User: Which surface of the target does this nanobody cover? The target is a glycosyltransferase family 92 protein from Lactuca, possibly just one domain.

Target: MWHVRLLNTPFNPKVVYDGHPTLFTIKLYHGGEFTKYPDVRYIDGTVNYVDMVDIDEFSVHELDAIMKGFRYGFPPVIYYHFLVPGGDFHFGLRPLGNDQDVANFSQYASEHKVMKVYTECNVRVSGLSILSM

Starting nanobody: QVQLQESGGGLVQAGGSLRLSCKASGILLRFYPTTWYRQAPGKERELVALISTKDIAVTVDSVKGRFTISRDNVQNTVYLEMNNLKPEDTAVYYCNALDNDTFENYWGQGTQVTVSS

Predicted structure:
Amino acid sequence: MWHVRLLNTPFNPKVVYDGHPTLFTIKLYHGGEFTKYPDVRYIDGTVNYVDMVDIDEFSVHELDAIMKGFRYGFPPVIYYHFLVPGGDFHFGLRPLGNDQDVANFSQYASEHKVMKVYTECNVRVSGLSILSM
Amino acid sequence: QVQLQESGGGLVQAGGSLRLSCKASGILLRFYPTTWYRQAPGKERELVALISTKDIAVTVDSVKGRFTISRDNVQNTVYLEMNNLKPEDTAVYYCNALDNDTFENYWGQGTQVTVSS
Repeated sequence: MWHVRLLNTPFNPKVVYDGHPTLFTIKLYHGGEFTKYPDVRYIDGTVNYVDMVDIDEFSVHELDAIMKGFRYGFPPVIYYHFLVPGGDFHFGLRPLGNDQDVANFSQYASEHKVMKVYTECNVRVSGLSILSM
Repeated sequence: QVQLQESGGGLVQAGGSLRLSCKASGILLRFYPTTWYRQAPGKERELVALISTKDIAVTVDSVKGRFTISRDNVQNTVYLEMNNLKPEDTAVYYCNALDNDTFENYWGQGTQVTVSS
């Protein structure tokens, strides 16, 4: 099962997961939002690291479980994107919302061991905001 | 009500071995990812070893091959087996259990490990 890393803790996933080829770390950007084109950035968020994520068991459901631990509300829908390693926000953001997206994500996770995941709440879908913005 | 109690620390010569224990009450460690941390004087706390709820154990680079983390679910205890100890391993060692549902951290009070040359 995954483990949310204590803040300011050094952790080198490539070394630590040596001998554990299916394990990876998520660098989770949450509580913020994407700005609009052309200067796309993720603003007003927080970063946490989630370690010991297993590619063979990873799903959007696991992301929902992680977000619940950070006290994001239920029932608002939370949307996920990942950044292709080496990419930028203009061309490298990919959705992470279904099994095909997870399959695509998992290909990068096996090699890079650290994957950036960005979250945002879409209030028009749920009608609720879990953050006072 | 939740308590973690570390024991097994002490003074040991370089090259020696120690076994630390972290006994829990108020929670069952089989449901909590459990971590050993250490903090040397004047330094930041650092992660040493982690065991998942599925018994996947990992250690950081500086102790890999020398330290082993394990869990005994019958005794509700997590261990850190430390071999080939070095003076740089001198620190207070802390046990931590994380609640994956609330992200609450439970800490022990720590046990001192001192490795002499």

Reply: It covers the target's N-terminal stretch from M1 to F11, helical residues V15, V16, G69 and F70, and loop residues H20, M52 and E57. Numbering is sequential along each chain, not by an antibody scheme. All structures and binding changes here are computed, not measured.

User: Can you tell me whether V58->P damages the interface?

Reply: Yes, predicted binding suffers badly. In CDR2, V58 rests against target V16 and M52, and with proline the nanobody has no reliable placement. Proline restricts the backbone, which this sequence may tolerate poorly. The starting design remains the template, the best so far on which each round builds.

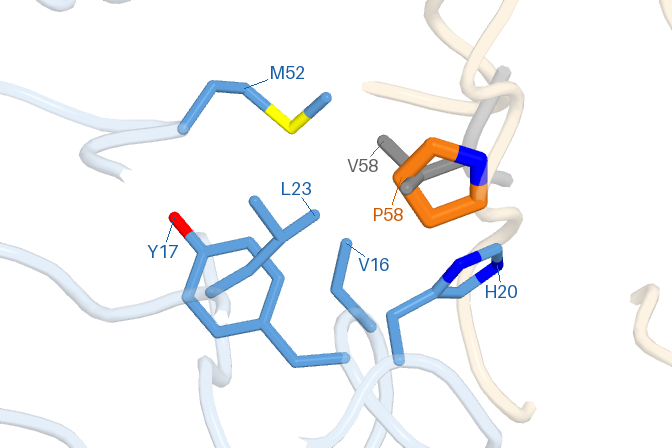
V58->P, with the old side chain gray, the new one orange, and target residues including V16, H20 and M52 blue. Each close-up shows one of several predicted models, with close polar atoms joined by dashes; the discussion ignores those that don't recur across predictions.

User: What would you expect from T35->Y?

Reply: Expect much weaker binding. T35 in CDR1 only grazes target H3, and the variant finds no convincing pose, perhaps because tyrosine is too bulky there.

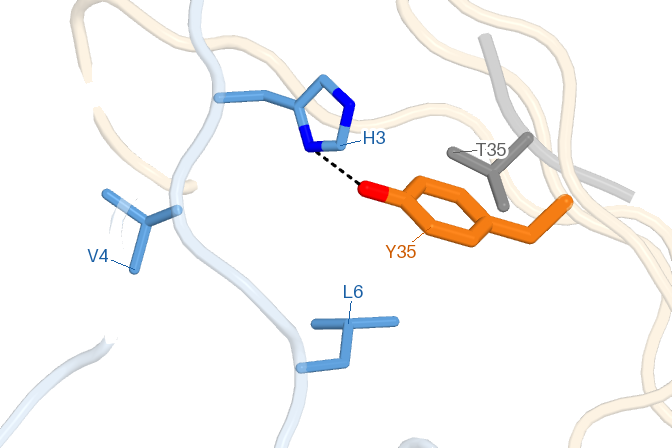
T35->Y beside target H3, V4 and L6.

User: Should D101->S leave binding intact, or change it?

Reply: Change it, for the better, in the prediction. Both side chains at this CDR3 position just brush target G69, so the contacts don't explain the gain. S101 joins the template.

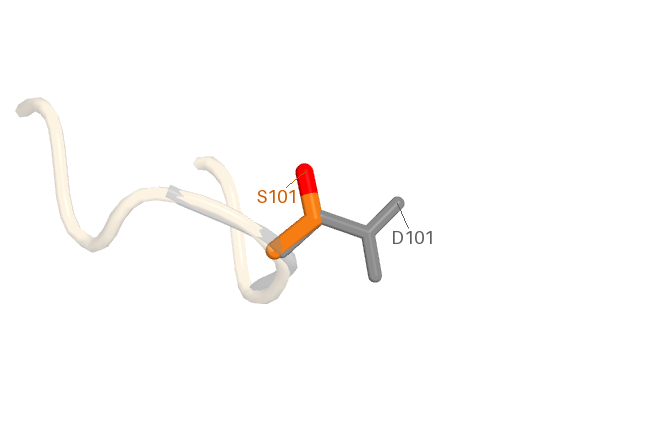
D101->S, with no target residue close enough to draw.

User: Does L50->N + T59->V + N100->R harm the interface?

Reply: Yes, binding likely suffers greatly, and no dependable complex emerges. In the template's CDR2, L50 meets target H3 and M52 while T59 skims target V16. In CDR3, N100 hydrogen-bonds to the backbone of target W2. Losing that bond or leucine's packing could matter, but these replacements can't be judged separately.

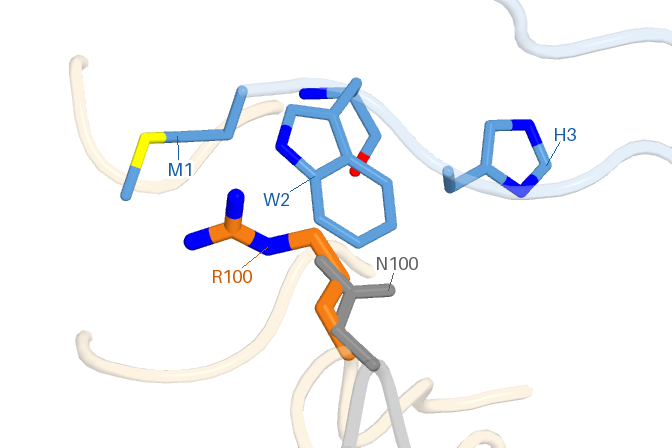
N100->R beside target M1, W2 and H3.

User: What should I expect from V58->P + L98->F + F103->L?

Reply: Expect stronger binding. In CDR3, F98 keeps leucine's contacts with target H3 and V4 and adds W2, plausibly through its broader ring. L103 retains target W2, V4, G69 and F70 but gives up M133. P58, like valine, lies against target V16 and M52, so proline is acceptable in this background.

Elsewhere, binder P33 shifts from target H3 to M1, and binder I56 from target M52 to L23. Binder L50 gains target F11, and binder L47 loses target T9. All three replacements enter the template.

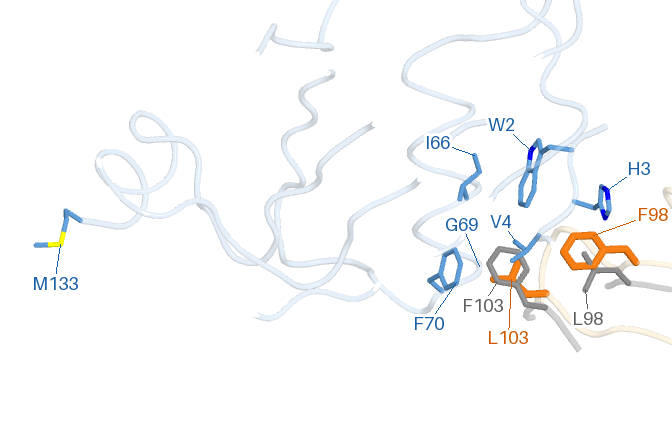
L98->F + F103->L among target W2, H3, V4, G69, F70 and M133.

User: Would P33->W + T59->V + S101->N preserve binding, or alter it?

Reply: Predicted binding changes greatly for the worse. W33 in CDR1 reaches beyond target M1 to W2, H3 and M52. V59 has no steady contact, and N101 still grazes target G69. Binder I56 regains target M52 and binder K64 forms a salt bridge with target D18, but binder L50 loses target H3 and F11, and binder K54 loses packing against target E57. Tryptophan may be crowding CDR2, though it isn't tested alone.

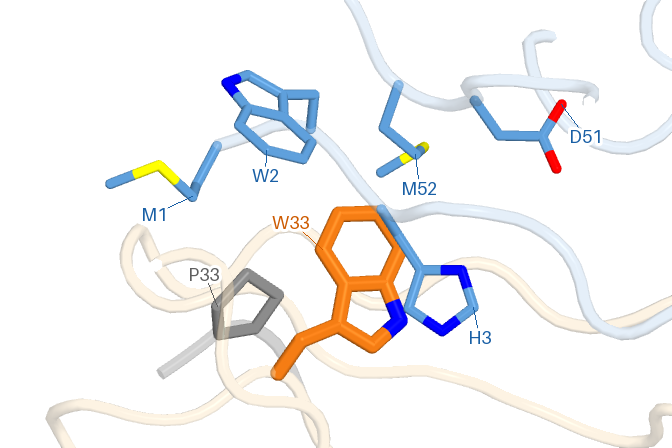
P33->W beside target M1, W2, H3 and M52.

User: Can you tell me whether F98->Y + S101->K + N105->R damages the interface?

Reply: Yes, modelled binding drops sharply. Y98 hydrogen-bonds to the backbone of target V4 but loses target W2. In CDR3, R105 also bonds to that backbone and leans on target L6, which asparagine hardly reaches. K101 stays marginal. CDR2 gains target M52 but loses packing with F11, L23 and E57, so the new bonds seem not to repay the lost packing.

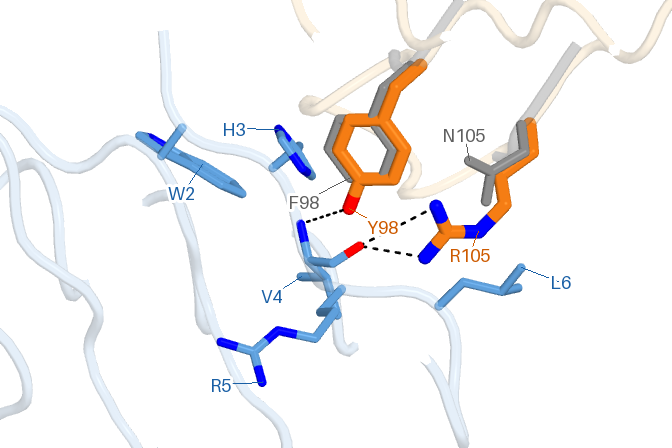
F98->Y + N105->R along target W2 through L6.

User: What would you expect with P33->K?

Reply: Expect far weaker binding. P33 sits against target M1, and with lysine the binder has no trustworthy placement. A compact, rigid residue may suit this spot better than a long one.

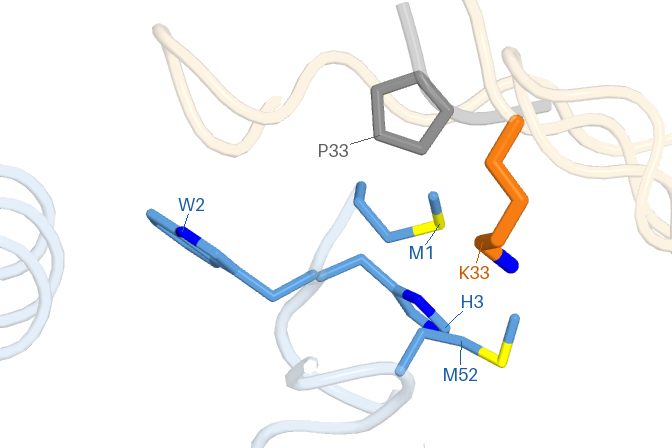
P33->K near target M1, W2, H3 and M52.

User: Does F98->V + N100->Y + L103->N leave binding intact, or change it?

Reply: It likely weakens binding severely, with no credible pose. The original residues together cover target M1 through V4, G69 and F70. Shrinking one, enlarging another and making the third polar probably spoils that largely nonpolar fit.

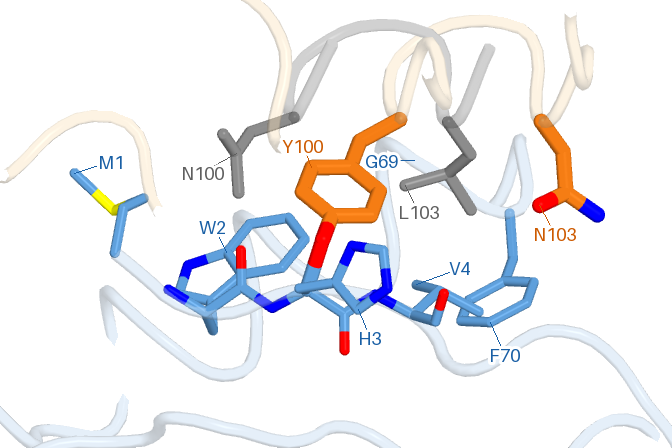
N100->Y + L103->N near target M1, W2, V4, G69 and F70.

User: Does N105->D hurt the interface?

Reply: Yes, predicted binding suffers greatly. Either residue scarcely reaches target L6, yet binder L50 loses target H3 and F11, and binder K54 loses packing with target E57. The local contacts don't explain these distant losses.

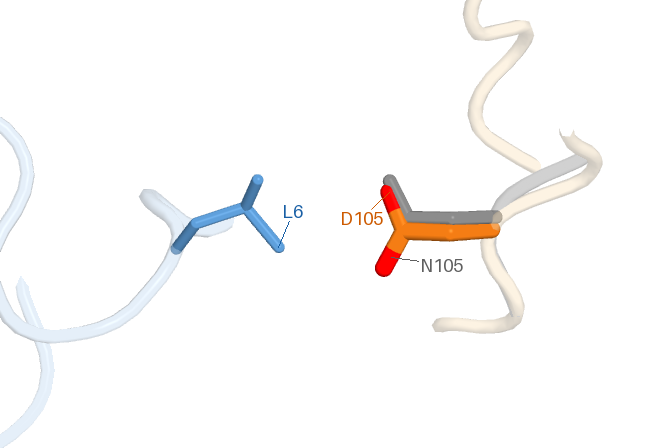
N105->D beside target L6.

User: What would you expect from I56->L + N100->G + L103->K?

Reply: Expect much weaker binding, without a settled pose. I56 in CDR2 touches target H20 and L23 in the template. Glycine removes the side chain beside target M1 and W2, and lysine brings charge toward nonpolar target V4 and F70. Any of these could contribute.

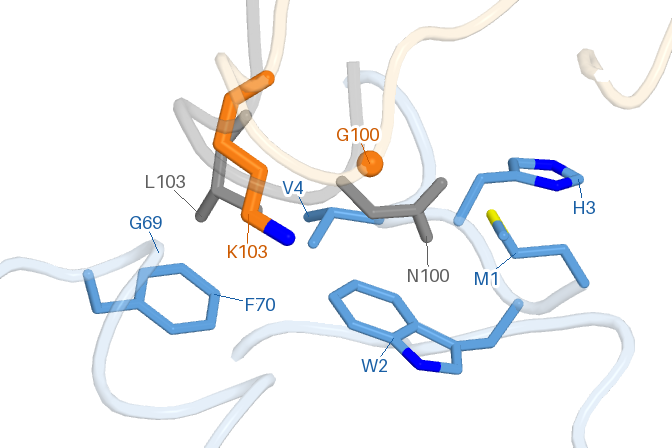
N100->G + L103->K near target M1, W2, V4 and F70.

User: Should P33->R + T59->V + L103->M preserve binding, or change it?

Reply: Change it, much for the worse, according to the prediction, which cannot place the binder reliably. Methionine keeps L103's hydrophobic character, and T59 is peripheral. Arginine replacing the proline beside target M1 echoes the lysine result, but remains only a suspect.

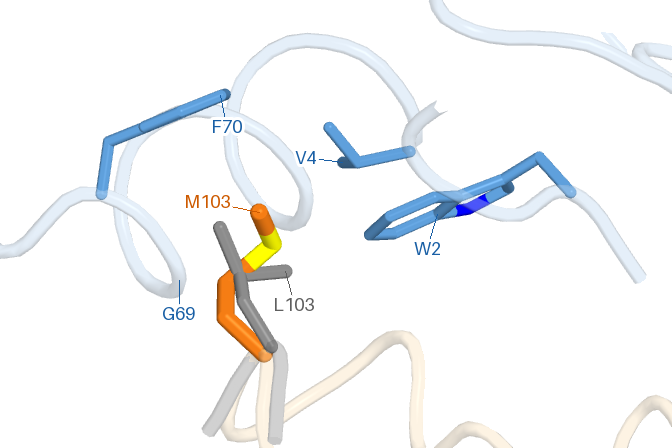
L103->M laid onto the template's pose, with target W2, V4, G69 and F70.

User: Can you tell me whether F98->L damages the interface?

Reply: Yes, binding likely suffers badly. Leucine keeps target H3 and V4 but loses W2. Elsewhere, the binder regains a contact with target M52 and loses packing at M1, L23 and E57. This reversal isolates F98 as important in this template, and, as with tyrosine, the decline accompanies losing target W2.

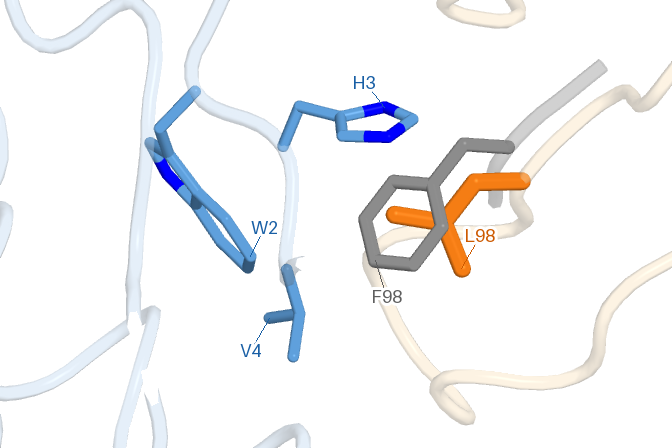
F98->L beside target W2, H3 and V4.

User: What should I expect from I56->K?

Reply: Expect stronger binding, probably. Isoleucine offers only packing, against target H20 and L23. Lysine keeps target L23, hydrogen-bonds to target T22 and forms a salt bridge with target D54, while binder P58 picks up target H20 and L23. A hydrocarbon stem with a positive tip seems to suit this partly greasy, partly acidic patch. K56 joins the template.

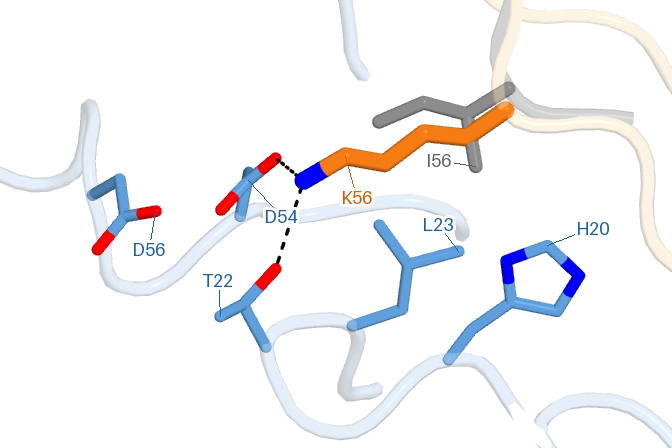
I56->K among target H20, T22, L23, D54 and D56.

User: Should S101->G leave binding intact, or change it?

Reply: Leave it about intact, in the prediction. Glycine, like serine, just brushes target G69, suggesting that the hydroxyl contributes little. The template keeps S101.

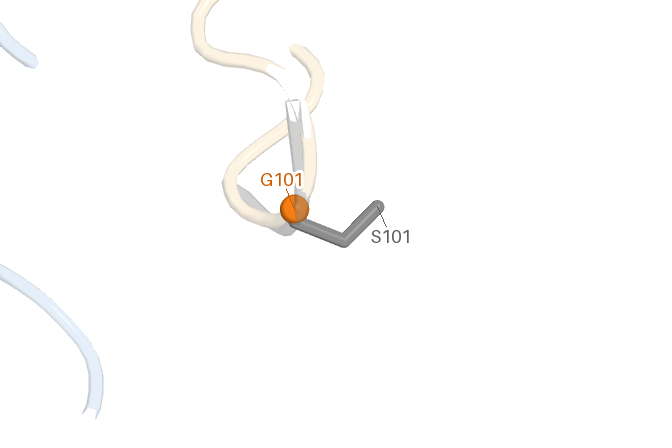
S101->G, with no target residue near enough to show.

User: Does N100->D harm the interface?

Reply: Yes, predicted binding falls steeply, and no reliable pose remains. N100 nestles against target M1 and W2 and hydrogen-bonds to the latter's backbone. Aspartate is similar in size but charged, and its side chain cannot donate a hydrogen bond, so the neutral amide probably matters.

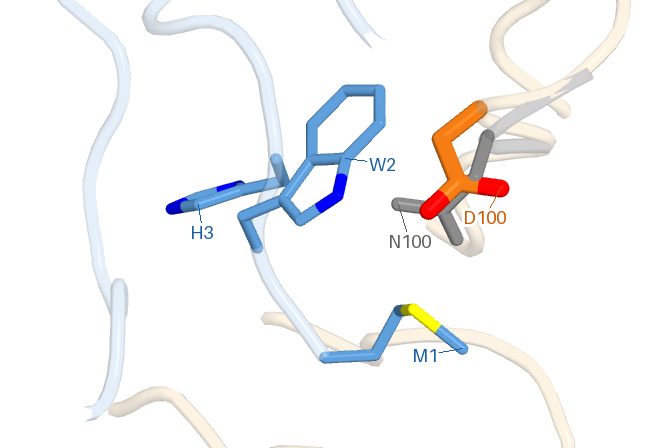
N100->D laid onto the template's pose, with target M1, W2 and H3.

User: Which design is best overall, and what does this target want?

Reply: The best carries I56->K + V58->P + L98->F + D101->S + F103->L. Its predicted binding is far better than the start's, with a confidently modelled interface.

Final nanobody: QVQLQESGGGLVQAGGSLRLSCKASGILLRFYPTTWYRQAPGKERELVALISTKDKAPTVDSVKGRFTISRDNVQNTVYLEMNNLKPEDTAVYYCNAFDNSTLENYWGQGTQVTVSS

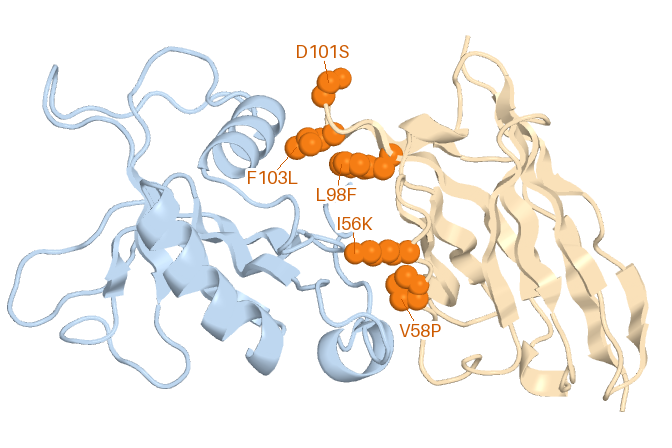
The whole final complex, with the target pale blue, the binder pale orange and side chains differing from the start as orange spheres.

The predictions favor a CDR3 fitted around the target's N-terminus: phenylalanine at binder position 98 reaching target W2, asparagine at 100 bonding to its backbone, and a hydrophobic residue at 103 against target V4 and F70. Serine or glycine suits binder position 101. In CDR2, they favor lysine at 56 beside target T22 and D54, with nonpolar L50 and P58 covering target M52, though that proline depends on its background.

They disfavor tyrosine at binder position 35, lysine at 33, and aspartate at 100 or 105. Other large residues at 33 and polar ones at 103 also look unfavorable, but only on the evidence of combined replacements.